Shaping a nanobody against the calponin-homology domain of filamin-B

The starting design is a 122-residue nanobody that sits against a largely helical face of a calponin-homology domain from mouse filamin-B. All structures and binding effects described here are computed, not measured in a laboratory.

Target sequence: KIQQNTFTRWCNEHLKCVNKRIGNLQTDLSDGLRLIALLEVLSQKRMHHKYHQRPTFRQMKLENVSVALEFLDHESIKLVSIDSKAIVDGNLKLILGLVWTLILHYS

Starting nanobody: ELQLVESGGGLVQAGGSLTVSCAASGRTFSDLNMAWSRQAPGKERELVAGILSDDDTFYADTVKGRFTISRDNAKNTLYLQMNSLKPEDTAMYYCAALLIEDGGPPEFRLYWGQGTQVTVSG

Computed backbone of the complex, before any changes:
Amino acid sequence: KIQQNTFTRWCNEHLKCVNKRIGNLQTDLSDGLRLIALLEVLSQKRMHHKYHQRPTFRQMKLENVSVALEFLDHESIKLVSIDSKAIVDGNLKLILGLVWTLILHYS
Amino acid sequence: ELQLVESGGGLVQAGGSLTVSCAASGRTFSDLNMAWSRQAPGKERELVAGILSDDDTFYADTVKGRFTISRDNAKNTLYLQMNSLKPEDTAMYYCAALLIEDGGPPEFRLYWGQGTQVTVSG
Repeated sequence: KIQQNTFTRWCNEHLKCVNKRIGNLQTDLSDGLRLIALLEVLSQKRMHHKYHQRPTFRQMKLENVSVALEFLDHESIKLVSIDSKAIVDGNLKLILGLVWTLILHYS
Repeated sequence: ELQLVESGGGLVQAGGSLTVSCAASGRTFSDLNMAWSRQAPGKERELVAGILSDDDTFYADTVKGRFTISRDNAKNTLYLQMNSLKPEDTAMYYCAALLIEDGGPPEFRLYWGQGTQVTVSG
């Protein structure tokens, strides 16, 4: 889909500086690591809480994504009906809404 | 150059309905990534609804079930139907579009309209 390709490219332009890349936006945010990296690049801040560097289990992935969503809440960024399960499970509609929210806030 | 012009704002009573429109010109409208956002006085701009493909729409929690985003590619127009309006919906409503410019490294441009005021009184 044209919109998904555009958003993936937008994310990757920001992730270049930390040598990270998203190949599939639906699935590649599930462990939270690239989402956290993107947020730190966009905001020029660090996460307020520790997270798992090698999230091998679902619960670890949920915890990583929750760190990212809590960061956004701390930044007063209103999210579109998204929780950590939506991101870990690859709910594309909600992930695209999240990326659109980031574009509107940080652009 | 892409231009976005909103219209249809006005004063409406709580519980009422209103449709705002965004006319796009200067570029081909189809397949643009588009959204409605709003800014209330003293608040930061927030996403209200987005439309990313024919089937993919997104809504802020505060408007879900009450607002509907849609577009008419033949008329190059984006719409936001607002039902069950509340005083909290009072804001300047802005149309936005994200575009990739050709010619060298990819450049992302975010275009905004001038906004249309929606005022909901109790």

Numbering runs sequentially along each chain and follows no antibody scheme. The binder's CDR1 meets target Q3, F7 and W100, its CDR2 reaches target K93 and G97, and its CDR3 spreads over target R9, W10, E13 and W100. Framework residues L47 and W112 rest on target L104. Each design below mutates the reference, meaning the best binder so far, and only a design that improves on it passes its mutations on.

If we swap in E101→D, does the binder hold the target any differently? Yes, it is predicted to hold on better, and this becomes the reference. In CDR3, E101 has no stable partner, whereas D101 makes a backbone hydrogen bond to target R9. The shorter side chain may let the loop settle closer.

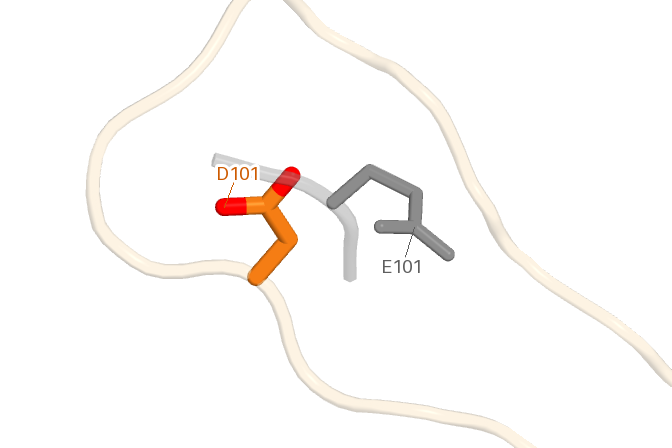
E101→D, with the old binder laid onto the new pose, the old side chain gray and the new orange; target residues, blue in close-ups, are too distant to appear here. These views use one predicted model apiece and draw its polar contacts as dashes; the text counts only contacts that most of the models share.

What does P106→M + L110→V do to the interaction? Nothing notable is predicted, so the reference stays. In CDR3, methionine meets target E13 just as proline does, while the smaller V110 trades target W100 and L104 for S107.

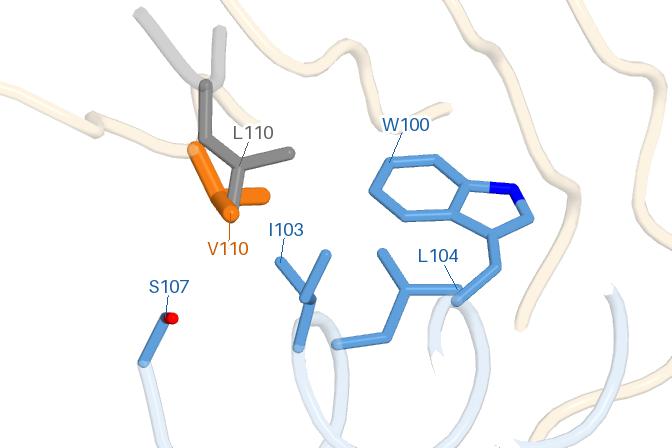
L110→V beside target W100, I103, L104 and S107.

Is D56→P + D101→G + F108→M + L110→T tolerated without loss of affinity? Yes, computed affinity is about the same, and the reference is kept. In CDR2, P56 still meets target K93. In CDR3, G101 gives up the bond to target R9, T110 only grazes target L104, and M108 lies against target T6, F7, W10 and I103 instead of R9, W10 and E13. Gains and losses may cancel.

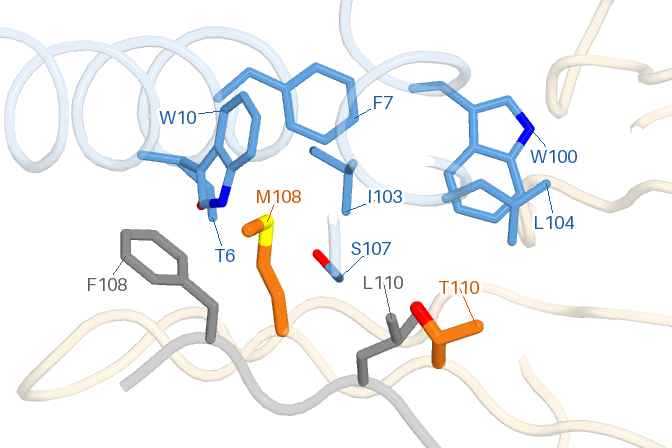
F108→M + L110→T among target T6, F7, W10, W100, I103 and L104.

Is N33→F + G50→I + L52→I + G104→K a gain or a loss for binding? A large predicted gain, and all four mutations enter the reference. In CDR1, F33 replaces a hydrogen bond to target Q3 with a ring lying against Q3, T6, F7 and W100. In CDR2, I50 reaches target L79, G97 and W100 where glycine offers almost nothing, and I52 meets target Q3, L96 and W100. In CDR3, K104 loses glycine's backbone bond to target R9. Burying more nonpolar surface around target W100 probably helps, though this design cannot single out one mutation.

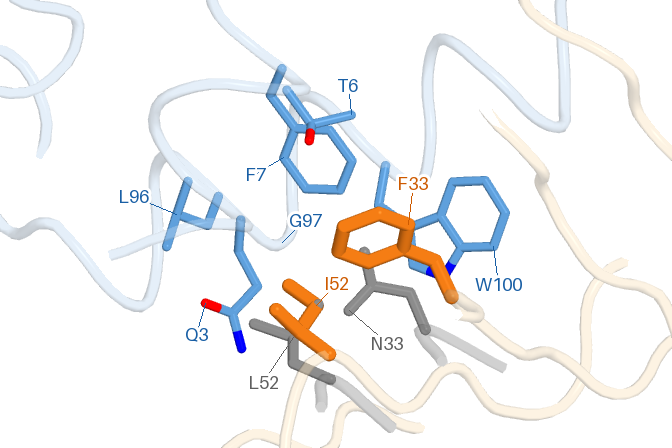
L52→I + N33→F with target Q3, T6, F7, L96, G97 and W100.

Does M34→L + P105→G compromise binding? No, it strengthens predicted binding and becomes the reference. In CDR1, L34 keeps methionine's backbone hydrogen bond to target W100, while CDR3 position 105 moves from brushing target E13 to brushing R9. Neither change explains much directly, but binder A35 gains contact with target W100 and binder I52 with target G97, suggesting a snugger fit.

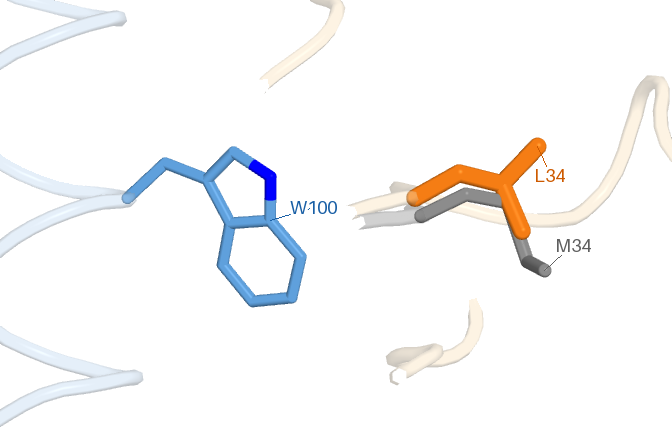
M34→L next to target W100.

With S53→N + D101→T + G105→K + F108→Q, does the binder's hold change? Not really; the modelled hold is much as before, and the reference stands. In CDR2, N53 adds a hydrogen bond to target Q3. In CDR3, T101 replaces a salt bridge to target R9 with a hydrogen bond, K105 finds no lasting partner, and Q108 only skims target T6, R9 and W10. The new polar bonds may offset the lost ring.

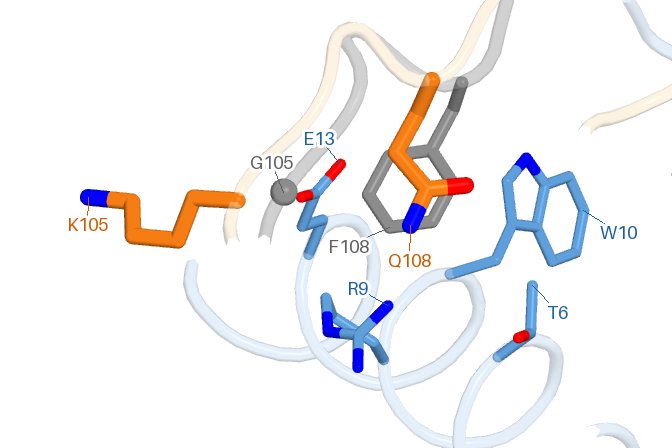
F108→Q + G105→K near target T6, R9, W10 and E13.

What does F33→Y do to the interaction? It loosens it in the prediction, so F33 stays. Tyrosine keeps the contacts with target Q3, T6, F7 and W100 and adds a hydrogen bond to the Q3 backbone, while binder F58 loses target K93. These contacts do not clearly explain the drop; perhaps burying the hydroxyl costs more than its bond repays.

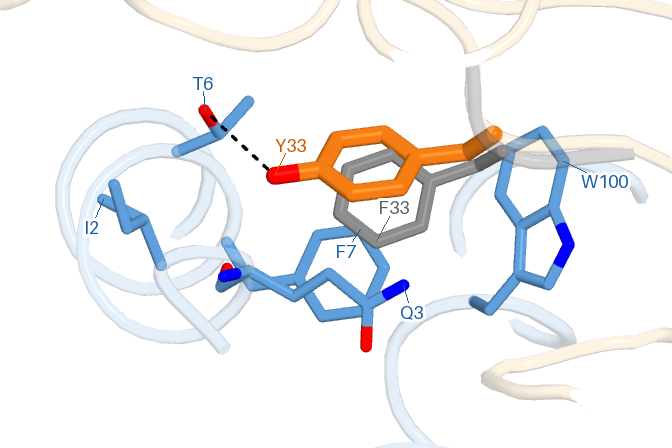
F33→Y with target I2, Q3, T6, F7 and W100.

Is I52→T + F58→I + L98→K + P106→Y tolerated without loss of affinity? No, predicted affinity falls sharply, and the design is dropped. No reliable bound arrangement emerges, so its contacts are unknown. In the reference, I52 and F58 cover the target helix around G97, L98 lies on target W100 and I103, and P106 grazes target R9. Putting polarity and charge into this mostly nonpolar interface is a plausible cause.

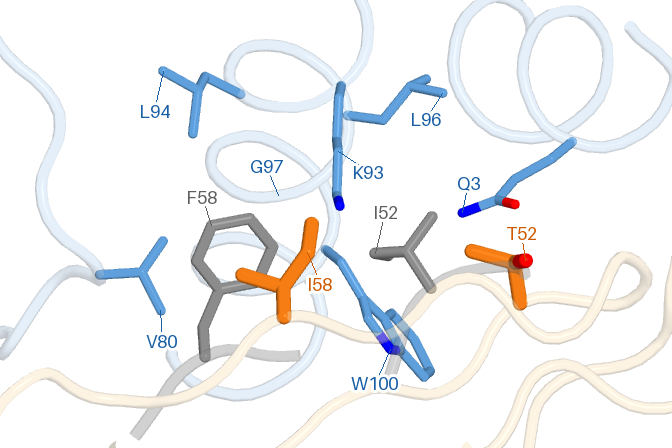
F58→I + I52→T with target Q3, V80, K93, L94, L96, G97 and W100.

Would you call I50→D a gain or a loss for binding? A large predicted loss, so I50 stays. Isoleucine fits against target L79, G97 and W100, whereas the aspartate version cannot be placed on the target with confidence. A carboxylate there would probably have to shed its water with no opposite charge to compensate.

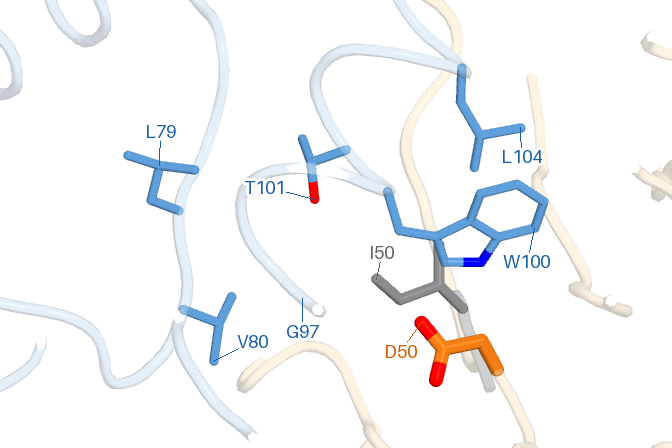
I50→D among target L79, V80, G97, W100, T101 and L104.

Does I52→Y compromise binding? Yes, severely in the prediction, and the reference is unchanged. Isoleucine nestles against target F7, L96, G97 and W100. Tyrosine meets target Q3 and L96 and hydrogen bonds to the backbone of K93 and G97, but the binder shifts, and its F33 and L34 both lose their contacts with target W100. The ring seems too bulky for this space.

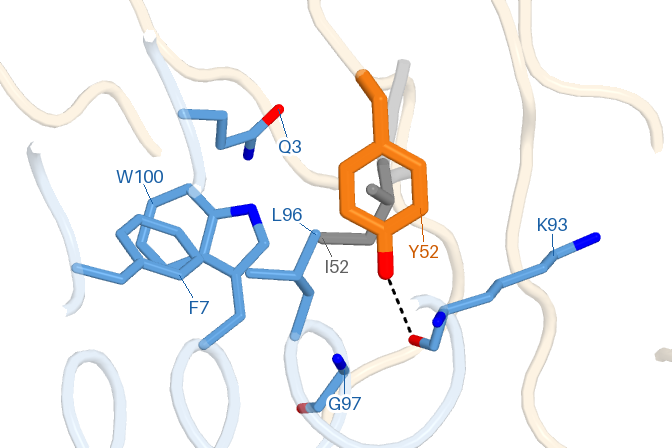
I52→Y with target Q3, F7, K93, L96, G97 and W100.

If we swap in S53→V, does the binder hold on any differently? Yes, its modelled hold weakens, so serine stays. S53 only brushes target Q3, while valine presses against Q3 and L96, and binder F58 loses target K93. The added contact does not account for the decline, though a branched side chain might disturb the CDR2 loop.

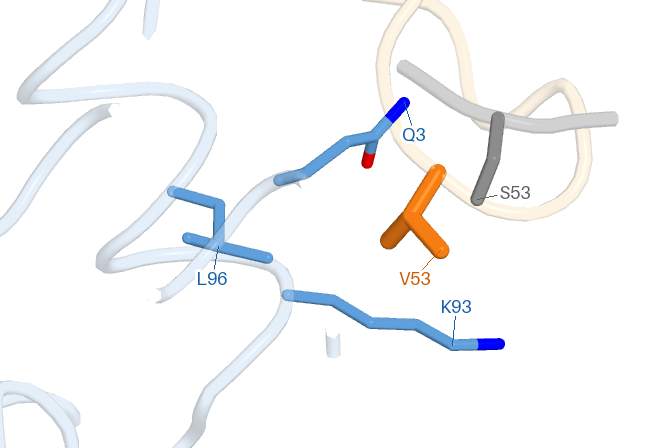
S53→V beside target Q3, K93 and L96.

How does I52→F affect the interaction? It is predicted to loosen it greatly, and is not kept. Phenylalanine retains target L96 but exchanges F7, G97 and W100 for Q3 and K93, and binder L34 loses its bond to target W100. With no hydroxyl involved, this points again to the size and shape of the ring.

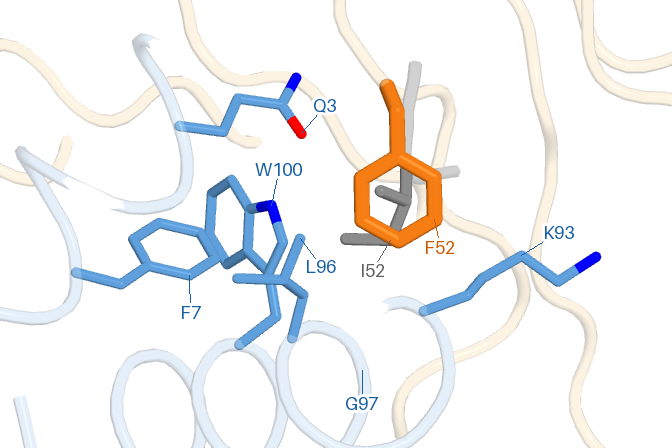
I52→F with target Q3, F7, K93, L96, G97 and W100.

Is I50→G tolerated without loss of affinity? No, computed affinity drops steeply, so isoleucine remains. Glycine gives up target L79 and G97 and scarcely reaches W100, while nearby binder I52 loses target G97 and W100. This reversal isolates one of the earlier four mutations: I50 matters in its own right, probably by filling space and supporting its neighbour.

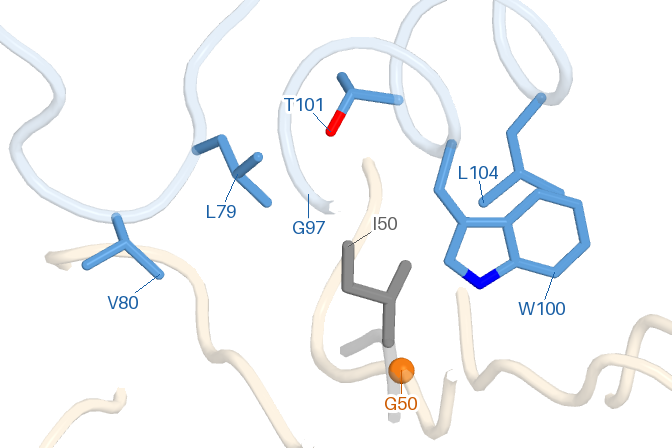
I50→G among target L79, V80, G97, W100, T101 and L104.

Is I52→W + Y59→F a gain or a loss for binding? A heavy predicted loss, and neither mutation is adopted. W52 reaches target Q3, F7, L96 and W100, but the binder shifts and its L34 again loses the bond to target W100. Position 59 stays marginal, grazing target V80 instead of L79. Given the other rings tried at 52, tryptophan is the likelier cause.

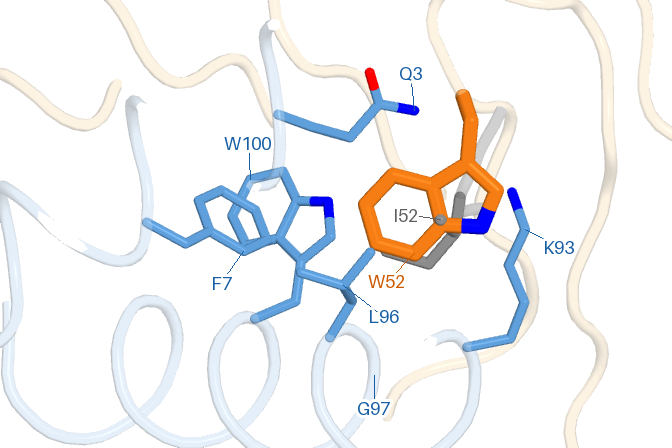
I52→W with target Q3, F7, K93, L96, G97 and W100.

Does S53→A + F58→I + L99→F + I100→V compromise binding? Yes, predicted binding is far weaker, and the reference stands. In CDR2, A53 gains a backbone hydrogen bond to target Q3, while I58 keeps target V80, K93 and L94 but loses L79 and G97. In CDR3, F99 has no stable partner and V100 meets target T6 instead of I2. Losing the broad ring at 58 may matter, but its effect is not isolated.

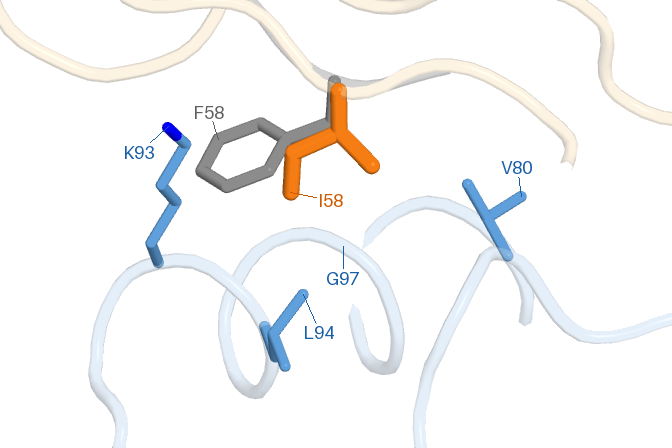
F58→I, with the old binder laid onto the new pose, beside target V80, K93, L94 and G97.

With F33→N + F58→D + G103→E + G105→E, does the binder's hold change? Yes, it is expected to hold far less well, so none is kept. N33 hydrogen bonds to target Q3 but loses T6. D58 leaves target V80, K93, L94 and G97 and bonds to S81 instead, and the CDR3 glutamates make little or no contact. Hydrogen bonds seem a poor substitute for the two aromatic surfaces.

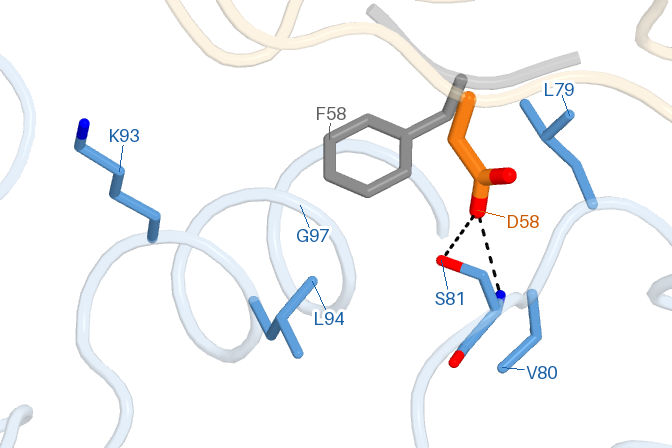
F58→D with target L79, V80, S81, K93, L94 and G97.

What does F108→W do to the interaction? It loosens the modelled interaction, so F108 stays. Tryptophan keeps this CDR3 position's contacts with target R9, W10 and E13 and adds T6, so the contacts leave the result unexplained.

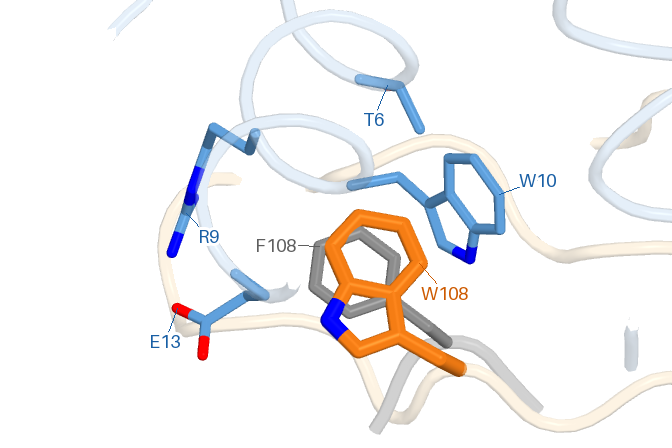
F108→W beside target T6, R9, W10 and E13.

The best design overall carries N33→F + M34→L + G50→I + L52→I + E101→D + G104→K + P105→G. It is predicted to bind far better than the start, with a confidently modelled interface.

Final nanobody: ELQLVESGGGLVQAGGSLTVSCAASGRTFSDLFLAWSRQAPGKERELVAIIISDDDTFYADTVKGRFTISRDNAKNTLYLQMNSLKPEDTAMYYCAALLIDDGKGPEFRLYWGQGTQVTVSG

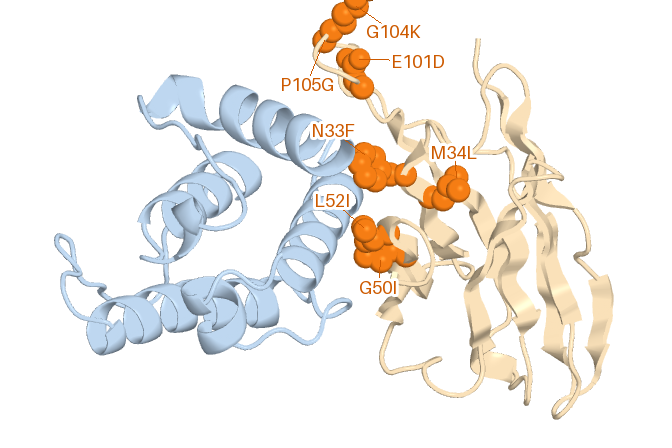
The whole final complex, with the target pale blue, the binder pale orange and the side chains that differ from the start as orange spheres.

What, then, does this target want from a binder? The predictions favor a closely fitted nonpolar surface around target W100 and nearby F7, L79 and G97. On the binder, that means isoleucine at 50 and 52 and phenylalanine at 33 and probably 58, although 58 is only ever changed alongside other positions. The backbone bond from binder L34 to target W100 accompanies this fit, and binder A35, L47, L110 and W112 cover target L104. Toward target R9, binder D101 and F108 serve well, though some combined replacements there are tolerated.

The predictions argue against a negative charge or a missing side chain at binder position 50, aromatic rings at 52, tyrosine at 33, valine at 53 and tryptophan at 108. They favor preserving the fit around target W100 over adding hydrogen bonds or bulk at its expense.